Design of a minibinder against a Nocardia DUF1870 family protein

Target sequence, possibly one domain of the protein: MGDTSANRGAAWYRATRKLLGLNDRQWWAEYIGVSSSVVDQWERGKQAIPAHRIEQLAEISAQVLDLIDTTIAAIDAGERGLVLVTYRTNHDYRVAEPGSVFPAAWHEAWTARVVAERPEVELRWAEPASPE

Starting binder, 91 residues: DIKFYKAIIQSFKNLVQFLEAKASSPSFPFASPNGDEDEVEKLHKFIIIRMARKTIRRLEKLLAKVKDEKLRKEIRELIEKLKKILEKLLQ

Computed backbone of the complex, before any changes:
């Protein structure tokens, strides 16, 4: 499938953002540097989504697919009984993954997609981090 | 054009930062029920190495499309960071 950006409209934008666990529209708007009302207008089909915003989200989605595929390959190469760990809160995730700019829900979403493909792998909550 | 590629490059900057942090700290989210830390470390390295290689390939494709020399320099710098991660982990 080559360039299909012309088919990526309002519903695609909202569905993709939610599939990625980027559910908080306010957070996403701040991340990309627009107002949340602009994102709302895009997703309601009231304002055309600029091409660079479509491709920005598509690129994040492609990077997550790479991460999912790579993690599945690692599971297939590893011993049986592996456990995949995810995070209840942004605080827990930020302590565990200080290099990530994304919320814990992003991590939860892609790891859930991994275990959907490998249901024998347990998805488990990380131990809570110490309070800051 | 420039806005188009800047947005895409920013997502790659974030990914490279993510991979650099993971290469420095084995916090990738596997646990072994047997407590085999060596197995978890191998899986951690496997994921980072493959992600770095995939990301280099995607950045090389992007470089072929971008004409702006400042943006091309940013892309090349990201590729070099990923190559350093690979060099470190493949020792």

The binder meets the target with two helices and the loop between them. Helix 1 runs along the polar helical face formed by target H52, E55, Q56, E59 and Q63, then reaches the target loop from E97 to V101. The binder's loop pairs its backbone with the target strand at V83 and V85, resting side chains against target I75, L84, H107 and W110. Helix 2 covers target D66 through A74.

All structures and binding outcomes here come from computed models of the complex, not from measurement. Each step makes one change to the best design so far, the incumbent, and is judged against it.

Step 1. The binder bearing S to R at position 27 is predicted to perform like the incumbent. This loop serine has no steady partner, and the arginine only grazes target E97. The opposite charges form no salt bridge, and serine stays.

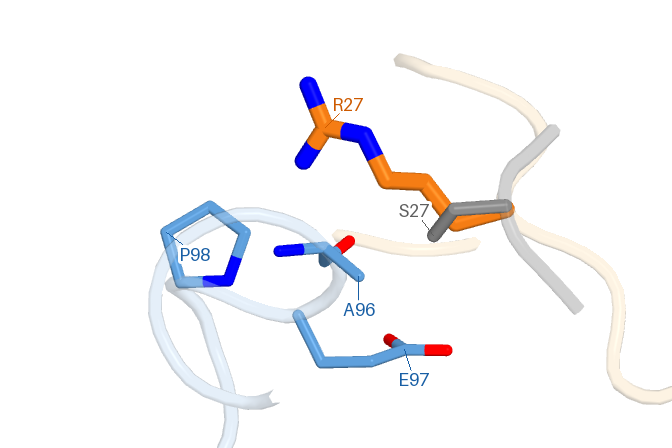
S to R at position 27 near target A96, E97 and P98, with the old side chain gray, the new one orange and target residues blue. In every panel, a dashed line is a polar contact in that particular model; the description keeps to bonds found in a majority of the models.

Step 2. With S to Y at position 11, the modelled association is strongly disfavored relative to the incumbent. The helix 1 serine hydrogen bonds to target Q63; tyrosine gives that up to lie against target I60 and Q63. Binder I8 also loses its hold on target E55 and E59, which suggests that the ring is too bulky for the helix to seat as before. The change is dropped.

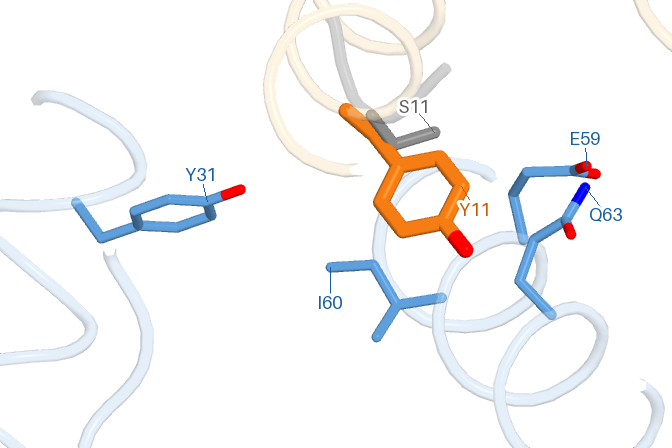
S to Y at position 11, with target Y31, E59, I60 and Q63.

Step 3. With P to L at position 29, predicted engagement with the target likely intensifies. Both residues make the loop's backbone hydrogen bond to target V85, but proline leans on target H107, whereas leucine reaches target T71, L84 and W110. Burying a longer aliphatic side chain in this largely nonpolar patch plausibly explains the gain. Elsewhere, binder K3, Q17 and S27 pick up packing against target H52, G99 and A96, respectively. This design becomes the incumbent.

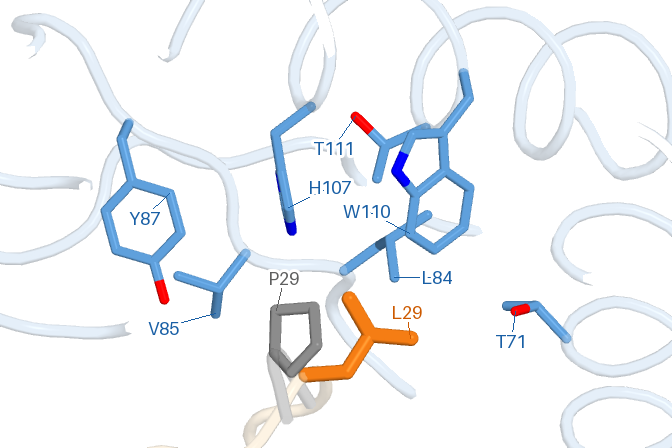
P to L at position 29, among target T71, L84, V85, H107 and W110.

Step 4. F to Y at position 4 appears inconsequential for predicted binding. Near the start of helix 1, either ring rests on target H52 and E55, though only phenylalanine also covers target A51. The added hydroxyl finds no hydrogen bond across the interface, and phenylalanine stays.

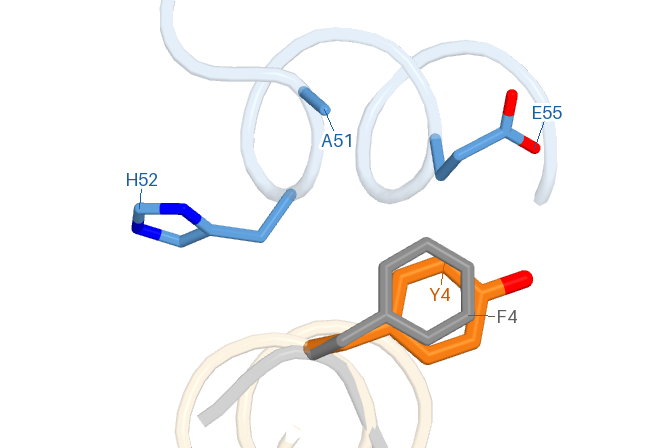
F to Y at position 4, beside target A51, H52 and E55.

Step 5. The binder bearing R to L at position 50 is computed to match the incumbent. Both side chains lie against target T70 from helix 2, so this contact probably needs only the aliphatic stem of the arginine and not its charge. The incumbent stands.

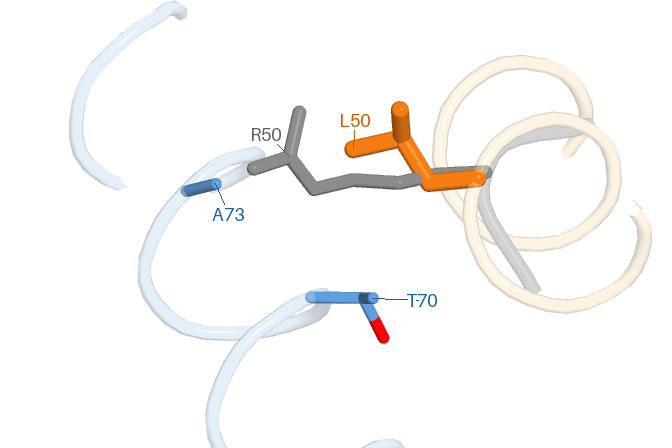
R to L at position 50, with target T70 and A73.

Step 6. For the binder carrying F to G at position 18, the predicted association is on par with the incumbent. The helix 1 ring sits against target L67, S100 and W106, and glycine keeps none of this. Binder S11 gains a hydrogen bond to target Q63, but the contacts do not really explain why removing a whole ring is tolerated. Phenylalanine is retained.

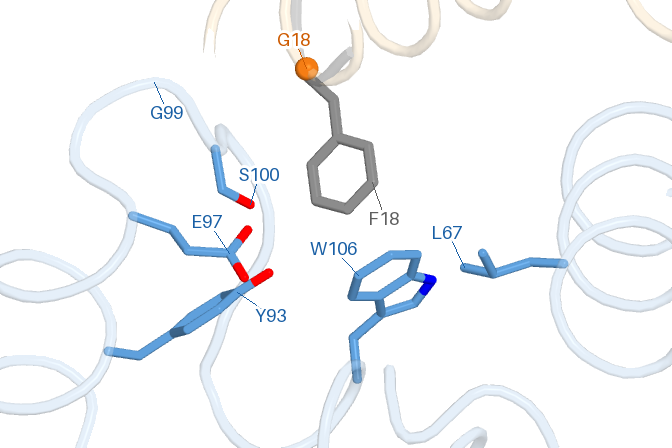
F to G at position 18, near target L67, S100 and W106.

Step 7. With K to M at position 22, modelled engagement likely remains steady. The lysine, late in helix 1, forms a salt bridge with target E97, while the neutral methionine has no lasting contact. The helix also loses packing along target G99 to V101, but binder Q10 gains hydrogen bonds to target Y31, which may compensate. Lysine stays.

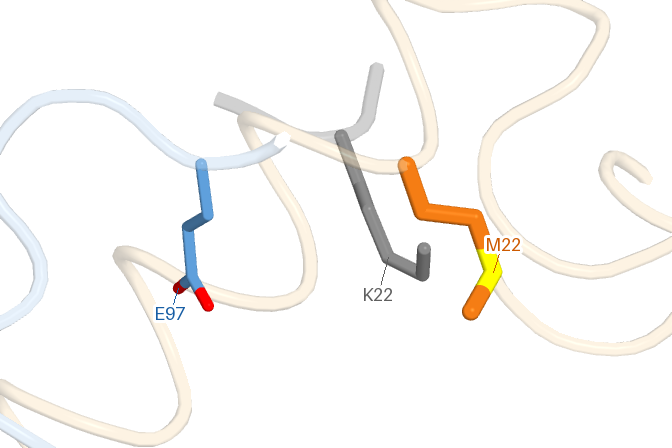
K to M at position 22, beside target E97.

Step 8. R to Q at position 50 appears neutral for computed binding. Glutamine rests on target T70, as arginine and leucine do. Charged, polar and nonpolar side chains thus fare alike here, and the change is not taken up.

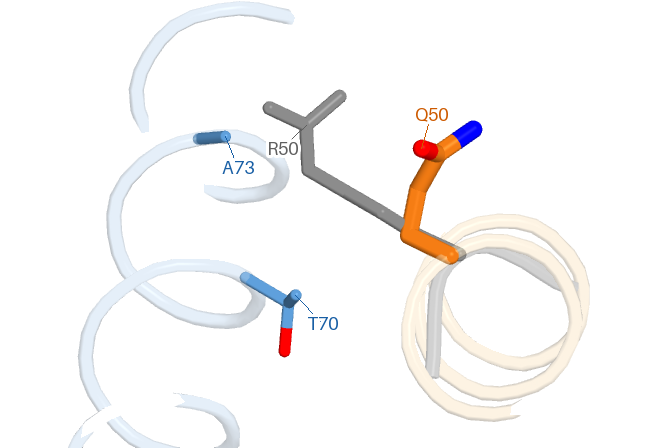
R to Q at position 50, with target T70 and A73.

Step 9. The binder bearing K to T at position 3 is expected to perform like the incumbent. Threonine keeps the lysine's contact with target H52 at the start of helix 1, so neither length nor positive charge seems necessary. The incumbent is unchanged.

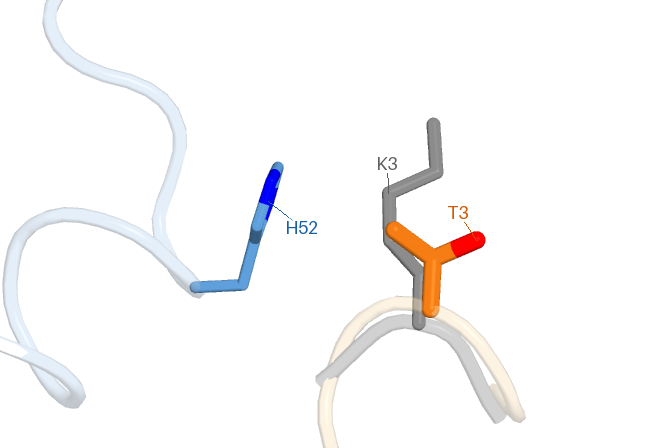
K to T at position 3, next to target H52.

Step 10. With S to I at position 27, the modelled association is level with the incumbent's. The loop serine now touches target A96, and isoleucine does the same, while binder F30 slips off target A74. The extra nonpolar surface finds no new partner, and serine remains.

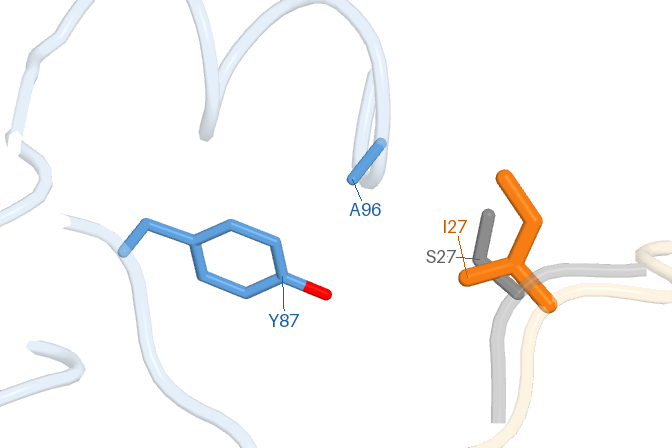
S to I at position 27, near target Y87 and A96.

Step 11. With S to N at position 11, predicted engagement likely holds steady. In the incumbent the serine only brushes the target. Asparagine hydrogen bonds to target Y31 and the backbone of target Q56, and contacts target I60, but the salt bridge from binder R58 to target E59 is lost. The site seems to have room for a modest polar group, though not for tyrosine. Serine is kept.

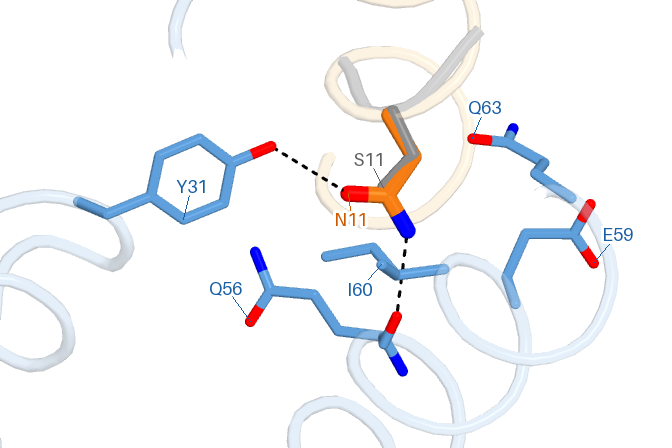
S to N at position 11, among target Y31, Q56, I60 and Q63.

Step 12. P to T at position 33 appears to make little difference to modelled binding. Both loop residues sit against target G81. Threonine, which has the backbone NH and hydroxyl that proline lacks, adds hydrogen bonds to that glycine's backbone. These may only offset the loss of proline's rigidity, and proline stays.

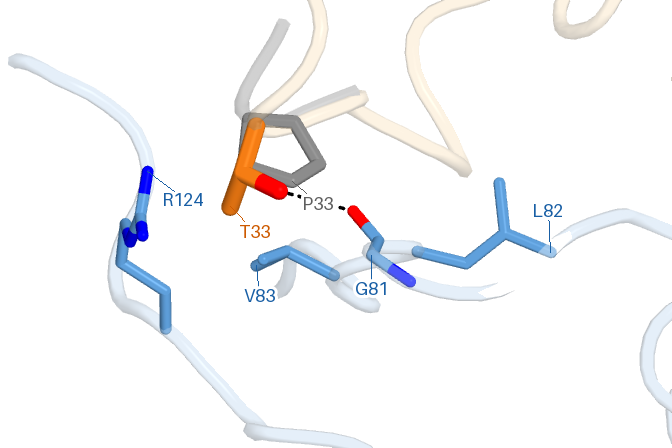
P to T at position 33, with target G81, L82, V83 and R124.

Step 13. The binder bearing K to R at position 22 is predicted to do about as well as the incumbent. Arginine reproduces the lysine's packing and salt bridge with target E97. One long cation stands in for another, and the change is set aside.

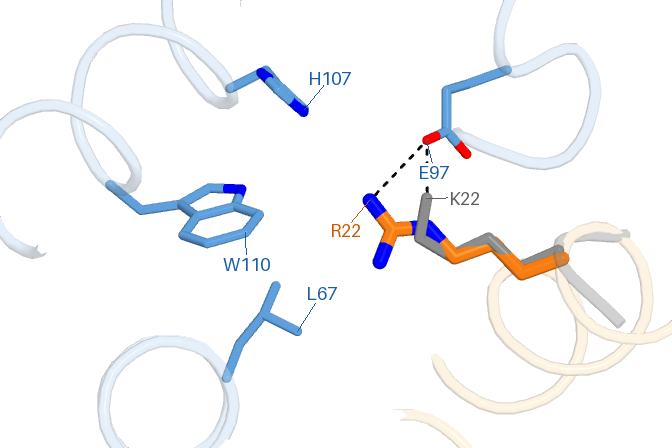
K to R at position 22, near target E97, H107 and W110.

Step 14. For the binder carrying F to L at position 12, the computed association is on par with the incumbent. The helix 1 phenylalanine lies against target E59, whereas the smaller leucine just skims target E59 and Q63. A ring against an acidic side chain probably contributes little to begin with. The incumbent stands.

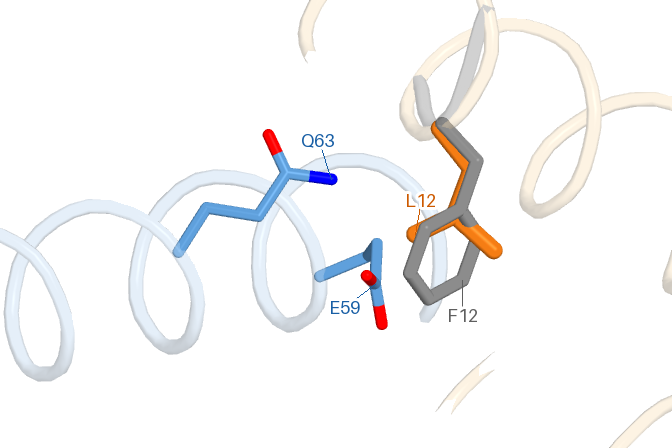
F to L at position 12, beside target E59 and Q63.

Step 15. With L to A at position 29, predicted engagement likely fades. Alanine touches target V85 and keeps the backbone hydrogen bond to it, but its methyl falls short of target T71, L84 and W110. Binder Q17, S27 and F30 shed contacts too. This points to side-chain burial as the leucine's contribution, and leucine stays.

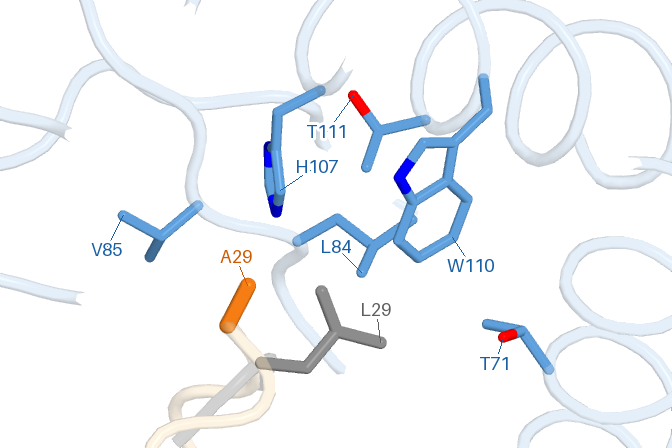
L to A at position 29, among target T71, L84, V85 and W110.

Step 16. I to V at position 47 appears beneficial to predicted binding. The helix 2 isoleucine contacts target T70, T71 and A74, while valine, one carbon smaller, keeps only T70, so the local contacts do not explain the gain. On helix 1, binder A7 and Q10 gain hydrogen bonds to target Q56 and Y31, respectively, as binder N14 and Q17 lose theirs to target Y31 and G99. Perhaps the smaller residue lets the whole binder settle differently. This design, carrying L29 and V47, becomes the incumbent.

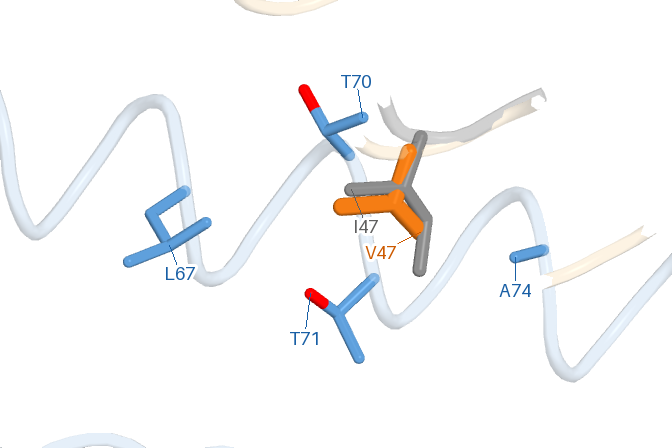
I to V at position 47, with target L67, T70, T71 and A74.

Step 17. The binder bearing L to V at position 29 is predicted to underperform the incumbent. Valine preserves the backbone hydrogen bond with target V85 but loses the leucine's packing against target L84 and W110, and binder S11 comes away from target I60. Being nonpolar is apparently not enough without the reach of leucine, which is retained.

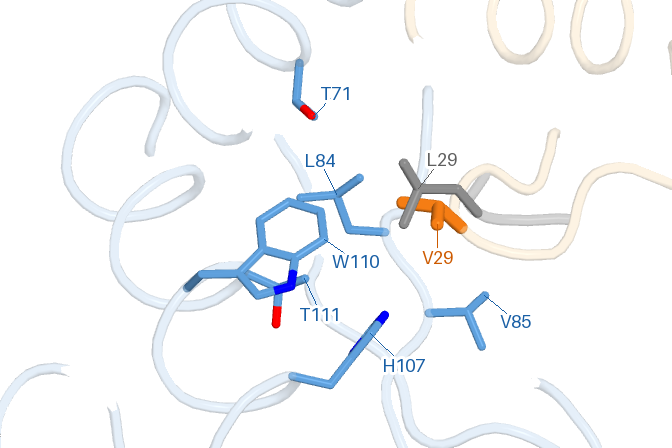
L to V at position 29, near target L84, V85 and W110.

Step 18. With K to M at position 22, now made alongside binder V47, the modelled association is again on par with the incumbent. Here the lysine has a hydrogen bond to target H107 as well as its salt bridge to target E97, and methionine merely grazes E97. These polar contacts may do little more than repay the cost of removing water from them. Lysine stays.

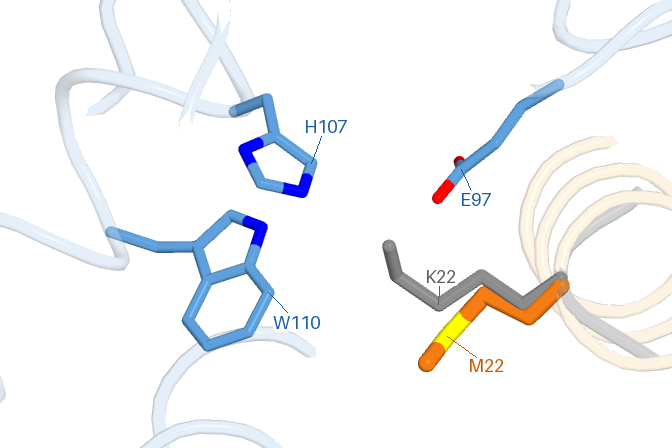
K to M at position 22, with target E97, H107 and W110.

The best design overall carries P to L at position 29 and I to V at position 47, and its predicted binding is far better than that of the starting binder, with a confidently modelled interface.

Final binder: DIKFYKAIIQSFKNLVQFLEAKASSPSFLFASPNGDEDEVEKLHKFVIIRMARKTIRRLEKLLAKVKDEKLRKEIRELIEKLKKILEKLLQ

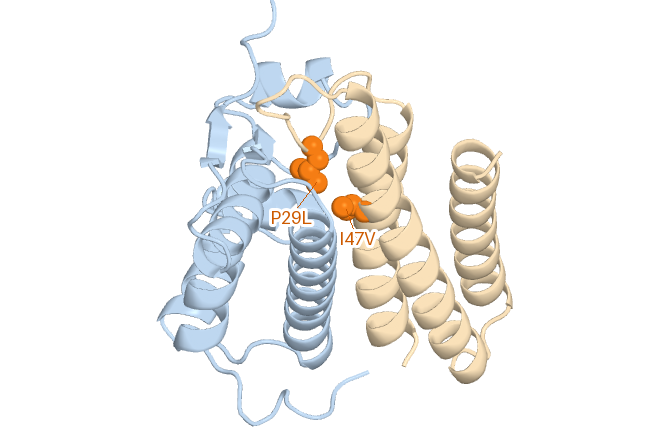
The final complex, with the target pale blue, the binder pale orange and the changed side chains, binder L29 and V47, as orange spheres.

The predictions favor a binder whose loop pairs with the target strand, through the backbones of binder L29 and A31, and fills the nonpolar surface beside it. Position 29 does best with leucine, which reaches target L84 and W110; proline, alanine and valine all fare worse despite making the same backbone bond. Binder F30 spreads over target T71, A74, I75, L82 and L84, although no change tests it.

On helix 2, the models prefer valine to isoleucine at position 47, opposite target T70. Binder L43, F46 and M51 supply further nonpolar packing, and binder R58 pairs with target E59 and D66, all likewise untested. On helix 1, position 11 is best kept small and polar, as serine or asparagine, facing target I60 and Q63.

Binder positions 3, 4, 12, 18, 22, 27, 33 and 50 tolerate the single changes tried, and an added hydrogen bond or a lost salt bridge need not shift predicted binding. What the predictions advise against is shortening the leucine at position 29 or crowding position 11 with a ring as large as tyrosine's.